Scientist: A glutamine near the end of a helix stands out at this site, with both CDR1 and CDR2 of a nanobody reaching toward it. The target is a thiamine-binding protein domain-containing protein from Bacteria candidate phyla.

Target sequence: MSFMTLVSMTPLEEGESVSQHVAKVVDVVDQSGLPYVITPMGTIIESKTWDEVMTVLKQGFMKMKEECSRISISIKIDYREGKNSRMKAKIESLEQKLGKELHKID

Starting nanobody: QVQLQESGGGLVQAGGSLRLSCAVSGITFSDYSYYWYRQAPGKQRELVAIISRDGLTVYADSAKGRFTISRDNTKNTVYLQMDNLKPEDTAVYYCNAKYNFEDYWGQGTQVTVSS

In silico complex, binder last:
């Protein structure tokens, strides 16, 4: 079982550096030990259980809430039964269907 | 040959305390985050607590205020201190180590809380 979660957690604060607050949330994800990839549009996290990823996201929210009063959270979850390491597998499937190597972020 | 060996389980009366230990070998202990899970008979395995590489802790609602997760990087051991135990805490408790795609499990230790 796997959950591939794209999350964007952004403060809607006037006059404060958004990147500093986002960095604290990214650190929570890194410290969790779950596999993840940072992208310009958000963080992709892979987990084997619902509870793993939702607990980590809650911790990230609580960290941002310490200094931010308005927070926008966008979460998209792709669940697939019986698969692991899906971030790599999805890219490989597209390359096989196209018969060529695609540009990708390492 | 990564090993996570849980110990400290047993039979305890309601209101009592137990301290579970998870001895870790075969990996660099300090690089991993550690999770405690439990599974009661006929139920799905549920998360109990997380301790990050830097020692930050997170608890499931059922454990908050009663359980404490900790780690000792010098002894390569993770602990779960369980206080004010209730019959509904009866379960097999599992230690789990995570780092990126690495995901290692212990064999579990039985905790039984009698009324």
């Amino acid at each position: 079982m796997s959950f591939m979660t794209l999350v964007s957690m952004t403060p809607l604060e006037e006059g404060e550096s958004v990147s500093q607050h986002v960095a604290k949330v990214v650190d929570v994800v890194d410290q969790s030990g779950l596999p993840y990839v940072i992208t310009p549009m958000g963080t992709i996290i892979e987990s084997k259980t619902w509870d793993e990823v939702m607990t980590v996201l809650k911790q990230g929210f609580m960290k941002m809430k310490e200094e931010c009063s308005r927070i926008s959270i966008s979460i998209k979850i792709d669940y697939r039964e019986g698969k692991n390491s899906r971030m790599k597998a999805k890219i490989e499937s597209l390359e096989q269907k196209l018969g060529k190597e695609l540009h990708k972020i390492d | 040959q990564v090993q996570l060996q849980e110990s400290g389980g047993g039979l305890v009366q309601a209101g009592g305390s137990l301290r579970l230990s998870c001895a870790v070998s075969g990996i660099t202990f300090s690089d991993y985050s550690y999770y405690w899970y439990r599974q009661a008979p006929g139920k799905q395995r549920e998360l109990v607590a997380i301790i990050s590489r830097d020692g930050l802790t997170v608890y499931a609602d059922s454990a908050k205020g009663r359980f404490t997760i900790s780690r000792d990087n010098t002894k390569n051991t993770v602990y779960l201190q369980m206080d004010n135990l209730k019959p509904e805490d009866t379960a097999v408790y599992y230690c789990n180590a995570k780092y990126n795609f690495e995901d290692y499990w212990g064999q579990g230790t039985q905790v039984t809380v009698s009324s």

Numbering runs sequentially along each chain, with no antibody scheme. How do the two meet?

Colleague: The structures and outcomes are all model predictions, so experiments might disagree. The glutamine is target Q31, in a stretch from D30 to G33 whose backbone hydrogen-bonds to the binder's CDRs. The binder's framework rests on another target helix, around E52, T55 and K58. The starting nanobody is our working design, and each mutant is compared with whichever design holds that role.

Scientist: What does N100G do in CDR3?

Colleague: Its predicted effect is strongly negative. Binder N100 makes a backbone-to-backbone hydrogen bond with target G33, and the mutant cannot be placed reliably. Glycine could make that bond too, so added loop flexibility may be the cost.

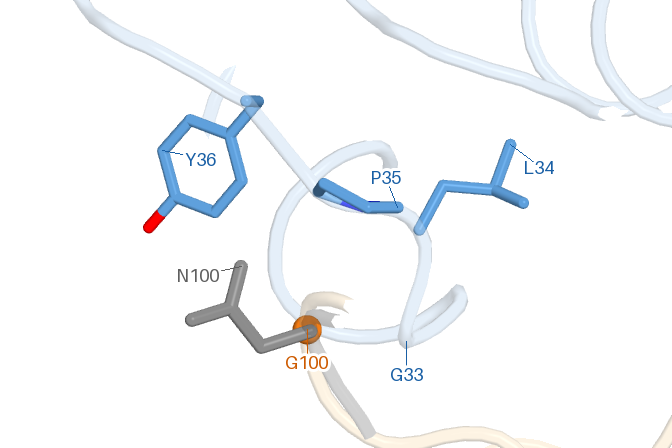
N100G overlaid on the earlier pose, with the old side chain gray, the new residue orange and target G33, L34, P35 and Y36 blue. In every panel, a dashed line is a polar contact in that particular model; only those that persist from model to model count as bonds in the text.

Scientist: And Y35R, in CDR1?

Colleague: That mutant is expected to be a much weaker binder. The tyrosine hydrogen-bonds to the backbone of target S32, while arginine leaves the binding mode uncertain. A flexible, charged chain is probably a poor substitute for a hydroxyl held on a rigid ring.

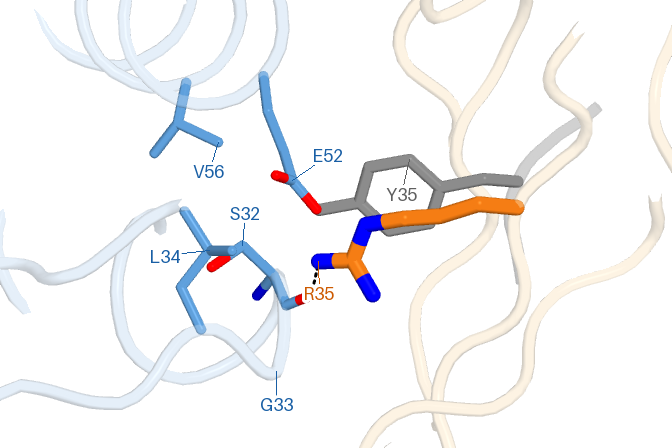
Y35R beside target S32, L34, E52 and V56.

Scientist: How does R53L fare in CDR2?

Colleague: Far weaker binding is predicted. Binder R53 lies against target D30, forming a salt bridge and a hydrogen bond to its backbone. Leucine can supply neither, which may be why no dependable complex emerges.

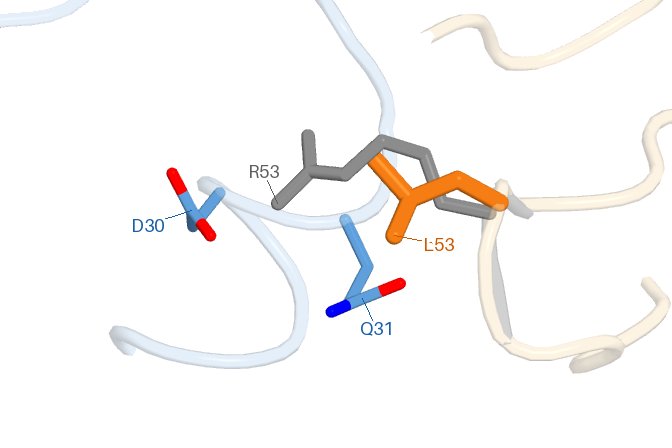
R53L overlaid on the earlier pose, near target D30 and Q31.

Scientist: What about Y35I?

Colleague: The predicted effect is large and negative. Isoleucine has no hydroxyl for the backbone of target S32, and the docking becomes uncertain. Being hydrophobic seems insufficient here.

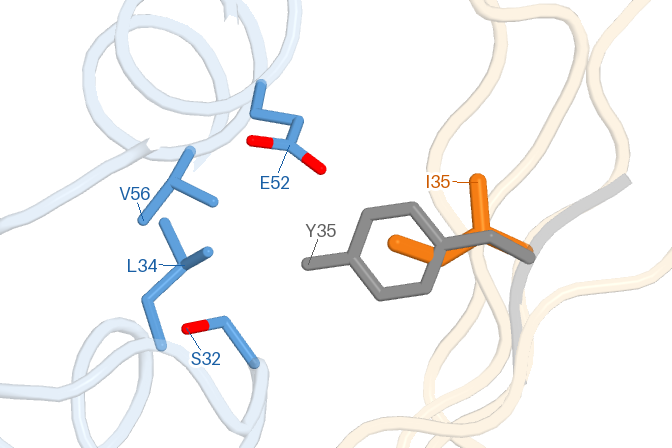
Y35I with target S32, L34, E52 and V56.

Scientist: Suppose R53V, N100S and F101L come together.

Colleague: A much weaker binder is expected, with no trustworthy placement. Valine cannot pair with target D30, serine changes the residue bonded to target G33, and leucine replaces a CDR3 ring resting on target P35, S85 and M87. The blame can't be divided among them.

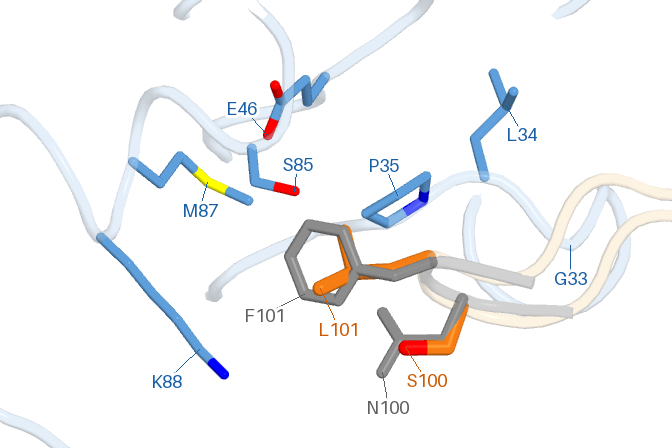
F101L and N100S overlaid on the earlier pose, near target G33, P35, S85 and M87.

Scientist: What happens with D103T in CDR3?

Colleague: The predicted effect is negative. Binder D103 forms a salt bridge with target K48, although it also sits near the like-charged target E52. The mutant's position is unclear, but losing the attraction plausibly outweighs relieving the repulsion.

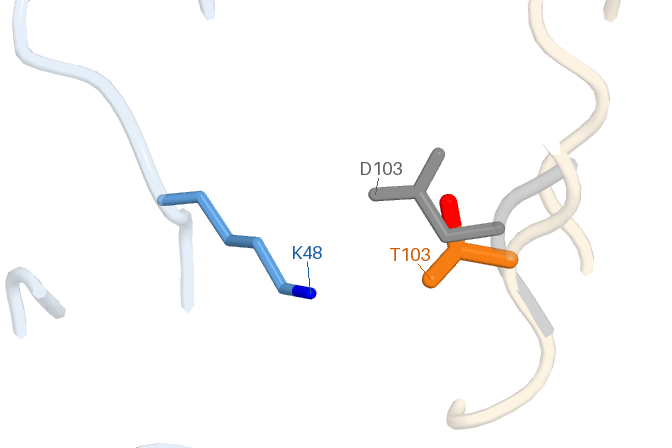
D103T beside target K48.

Scientist: And D54N in CDR2?

Colleague: It is expected to bind more weakly. Asparagine still lies against target Q31 and bonds to it through the binder backbone, but the side-chain hydrogen bond disappears. Aspartate may be the better acceptor in this arrangement.

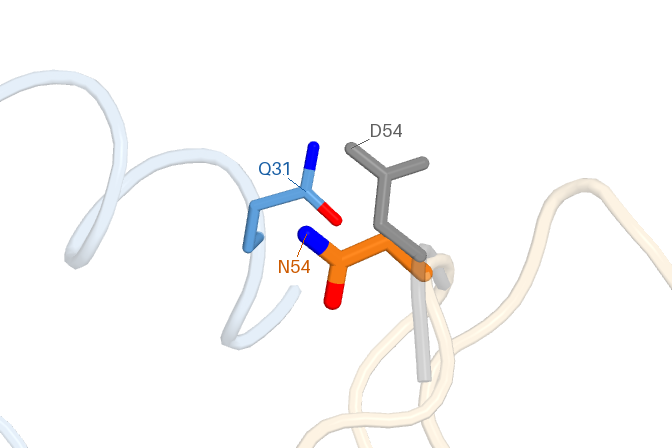
D54N beside target Q31.

Scientist: How about Y35I, S52D and F101Y at once?

Colleague: Together their predicted effect is strongly negative, and the complex is poorly defined. The original residues touch target S32, Q31 and the P35 patch, respectively. Y35I is very damaging alone, so this says little about the other two.

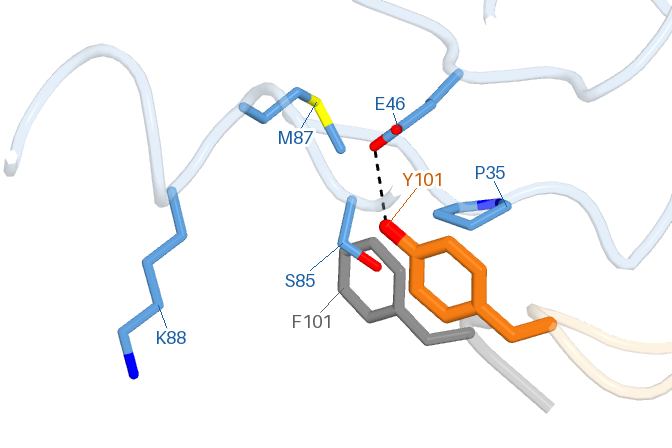
F101Y from the triple mutant, near target P35, E46, S85 and M87.

Scientist: What comes of D54Q, Y99H and N100V?

Colleague: Binding is expected to be far weaker. Binder D54 bonds to target Q31 and binder N100 to target G33, which Y99 in CDR3 only grazes. With no reliable geometry for the mutant, no single cause can be named.

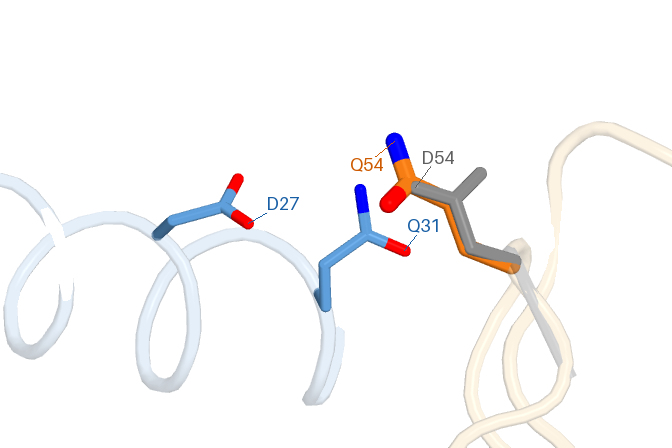
D54Q overlaid on the earlier pose, near target D27 and Q31.

Scientist: And T57N, in CDR2?

Colleague: The predicted effect is about neutral. Threonine only brushes target Q59 and asparagine makes no lasting contact, so little seems at stake. The starting sequence remains the working design.

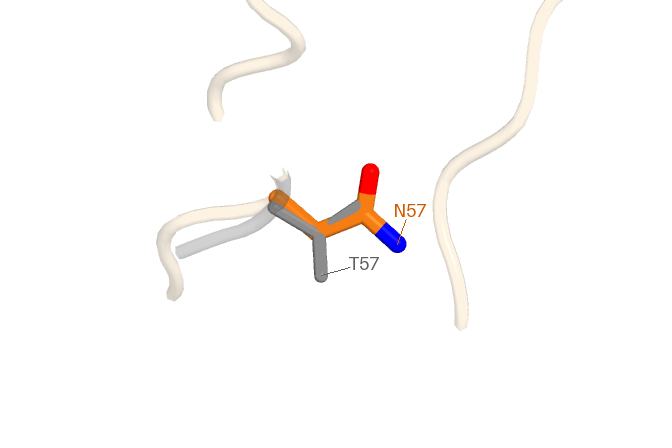
T57N, with no target residue close enough to draw.

Scientist: What does S33R do in CDR1?

Colleague: It gives a much weaker predicted binder. The serine sits against target S32 and hydrogen-bonds to the backbone of target Q31. Arginine yields no convincing fit, probably because it is too bulky for such a close approach.

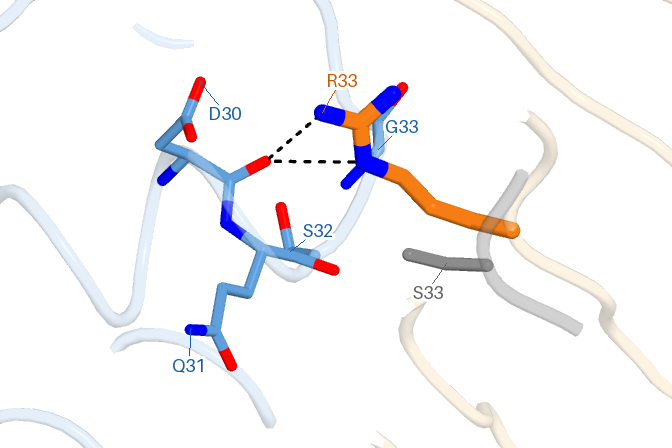
S33R near target D30, Q31, S32 and G33.

Scientist: What about F101Y alone?

Colleague: The predicted effect is positive, and this becomes the working design. The ring stays on target P35 and S85, loses contact with M87 and gains a hydrogen bond to target E46. The added hydroxyl apparently suits that carboxylate, a benefit hidden in the earlier triple mutant.

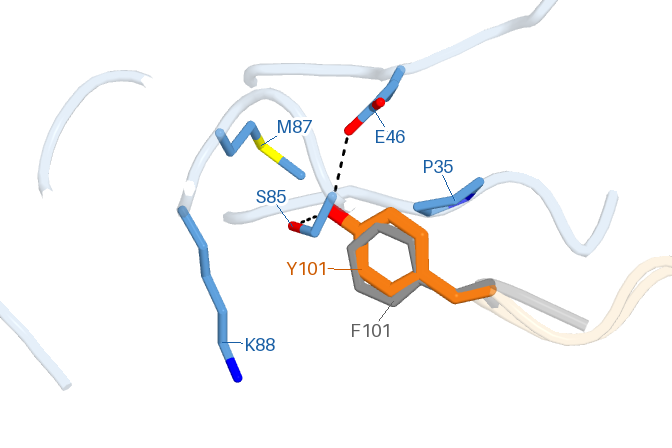
F101Y with target P35, E46, S85 and M87.

Scientist: And Y35I on that background?

Colleague: Once more, far weaker binding is expected. The hydrogen bond to the backbone of target S32 is gone, and isoleucine finds no stable contact in its place. The working design keeps Y35.

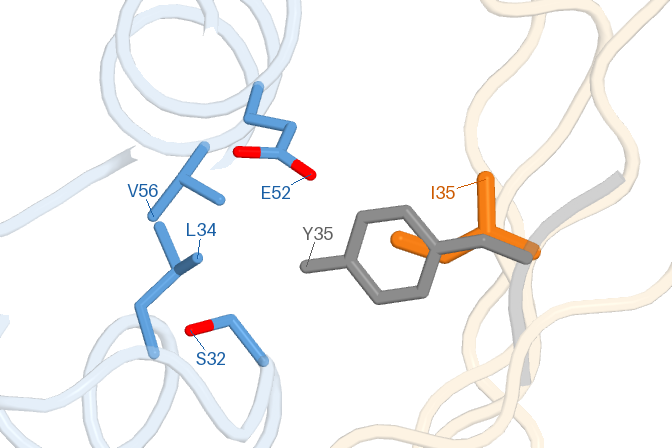
Y35I near target S32, L34, E52 and V56.

Scientist: How does L56D fare in CDR2?

Colleague: This mutant is expected to be a stronger binder, so L56D joins F101Y in the working design. Leucine simply rests against target Q59, whereas aspartate hydrogen-bonds to it and forms a salt bridge with target K63. An acid seems a better match for this polar, positively charged spot.

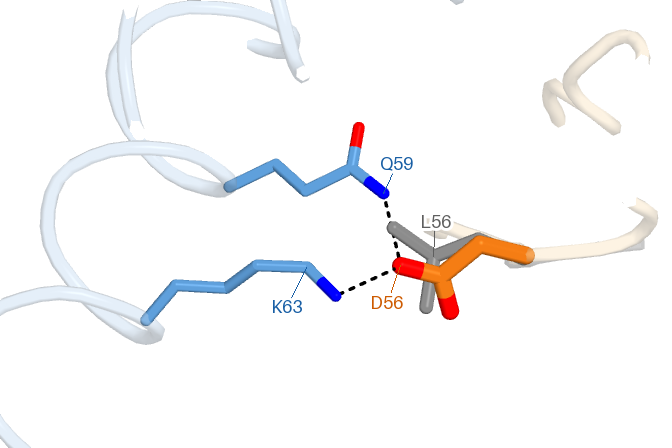
L56D beside target Q59 and K63.

Scientist: What about D54Q by itself?

Colleague: Its predicted effect is negative, so D54 stays. Glutamine keeps the packing and the binder backbone's bond to target Q31, and removes a like charge near target D27. However, binder D56 loses its hydrogen bond to target Q59. Since both amides fall short, aspartate may help arrange this loop.

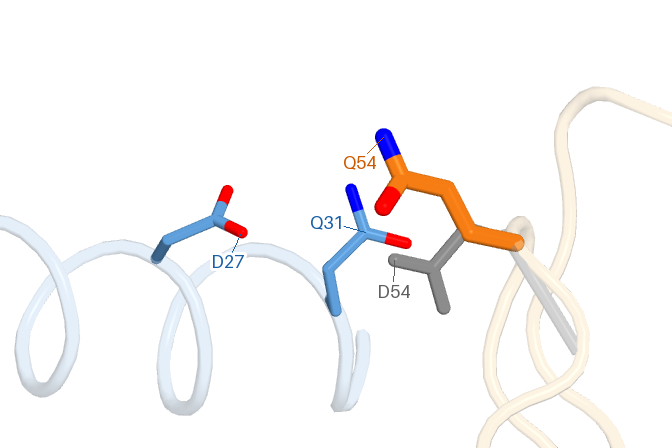
D54Q with target D27 and Q31.

Scientist: Suppose S33A, S52F and E102D are combined.

Colleague: Stronger binding is predicted, and all three enter the working design. In CDR2, binder S52 touches only target Q31, while phenylalanine spreads across target V28, Q31, S32 and Q59. Binder A33 stays against target S32 but gives up serine's hydrogen bonds to the target backbone. CDR3 position 102 has no persistent contact either way.

Nearby, binder R53 stops packing against target D30, and its backbone bond with target Q31 now goes to that residue's backbone. The ring's broader coverage could explain the gain, but no mutant isolates it.

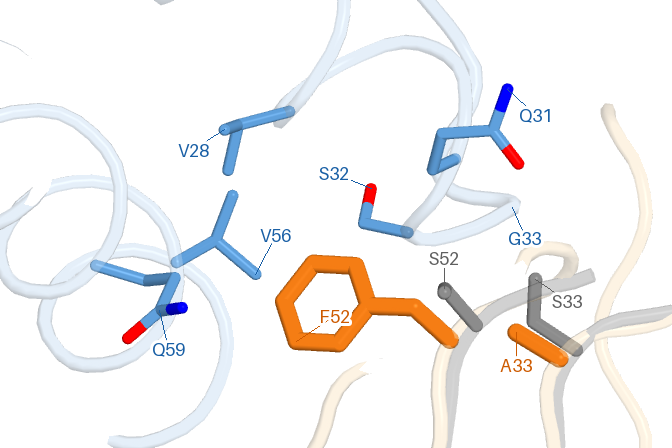
S52F and S33A near target V28, Q31, S32 and Q59.

Scientist: What happens with N100I, Y101M and D103P?

Colleague: The predicted effect is strongly negative, and none is kept. Binder I100 retains the backbone bond with target G33. Methionine holds on to target P35 but loses S85 and E46, and proline gives up the salt bridge with target K48. Those losses plausibly outweigh binder R53 regaining its packing on target D30, though their shares are unknown.

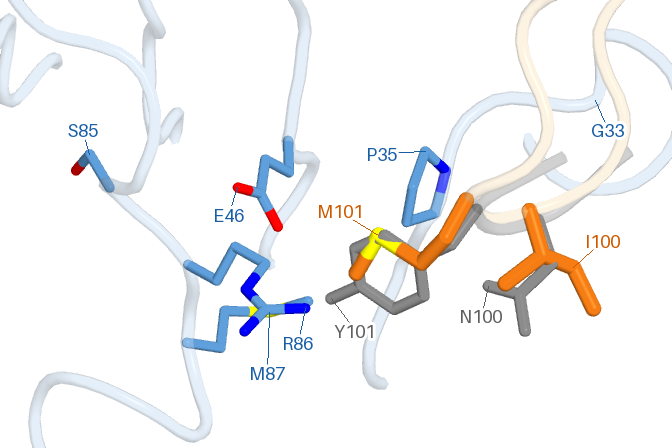
Y101M and N100I near target G33, P35, E46 and S85.

Scientist: And R53K?

Colleague: Predicted binding is essentially unchanged, so R53 stays. Lysine reproduces the contacts with target D30 and Q31, salt bridge included, although binder D56 loses its bond to target Q59. Set beside R53L, this suggests the position needs a long, positively charged side chain.

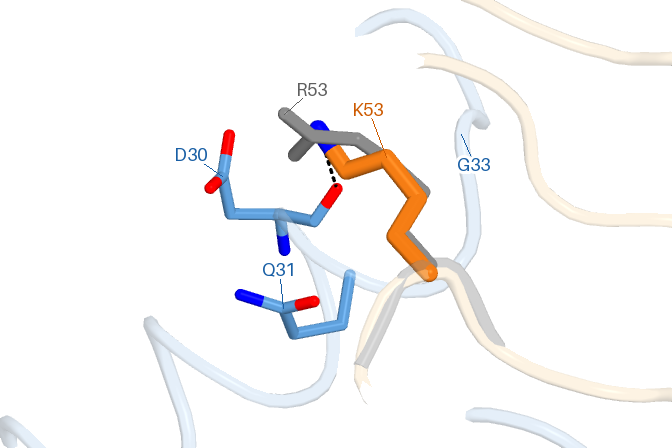
R53K with target D30, Q31 and G33.

Scientist: Which design comes out best overall?

Colleague: The one carrying S33A, S52F, L56D, F101Y and E102D. It is expected to be a much stronger binder than the starting nanobody, and its interface is modelled with confidence.

Final sequence: QVQLQESGGGLVQAGGSLRLSCAVSGITFSDYAYYWYRQAPGKQRELVAIIFRDGDTVYADSAKGRFTISRDNTKNTVYLQMDNLKPEDTAVYYCNAKYNYDDYWGQGTQVTVSS

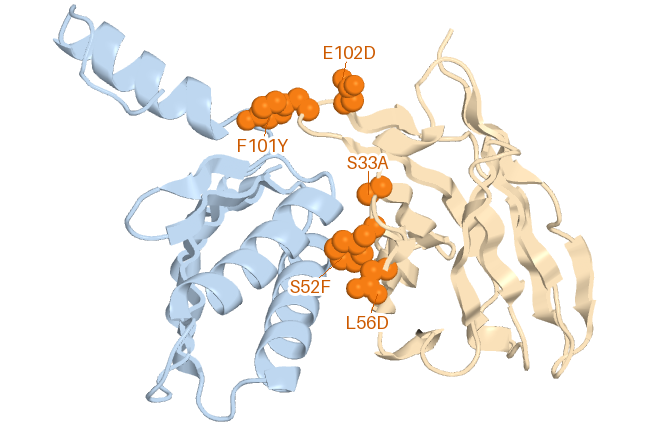
The whole final complex, with the target pale blue, the binder pale orange and the side chains that differ from the start as orange spheres.

Scientist: So what does this target want from a binder?

Colleague: The predictions favor hydrogen bonds along the target backbone from D30 to G33, supplied by binder Y35, R53 and the backbone of N100. They favor a small residue at binder position 33, and a tyrosine at 101 that covers target P35 while reaching E46. Phenylalanine at binder position 52 fits over the Q31 helix, though its support comes only from a combined mutant.

Around that core, they favor complementary charges: arginine or lysine at binder position 53 for target D30, and aspartates at 56 and 103 for target K63 and K48. Binder D54 is also preferred to either amide. Binder K98 and D61 pair with target E52 and K58, but no mutant tests them.

The changes to avoid, by these predictions, are replacing binder Y35, crowding position 33 with arginine, putting glycine at 100, and removing the charge at 53, 54 or 103.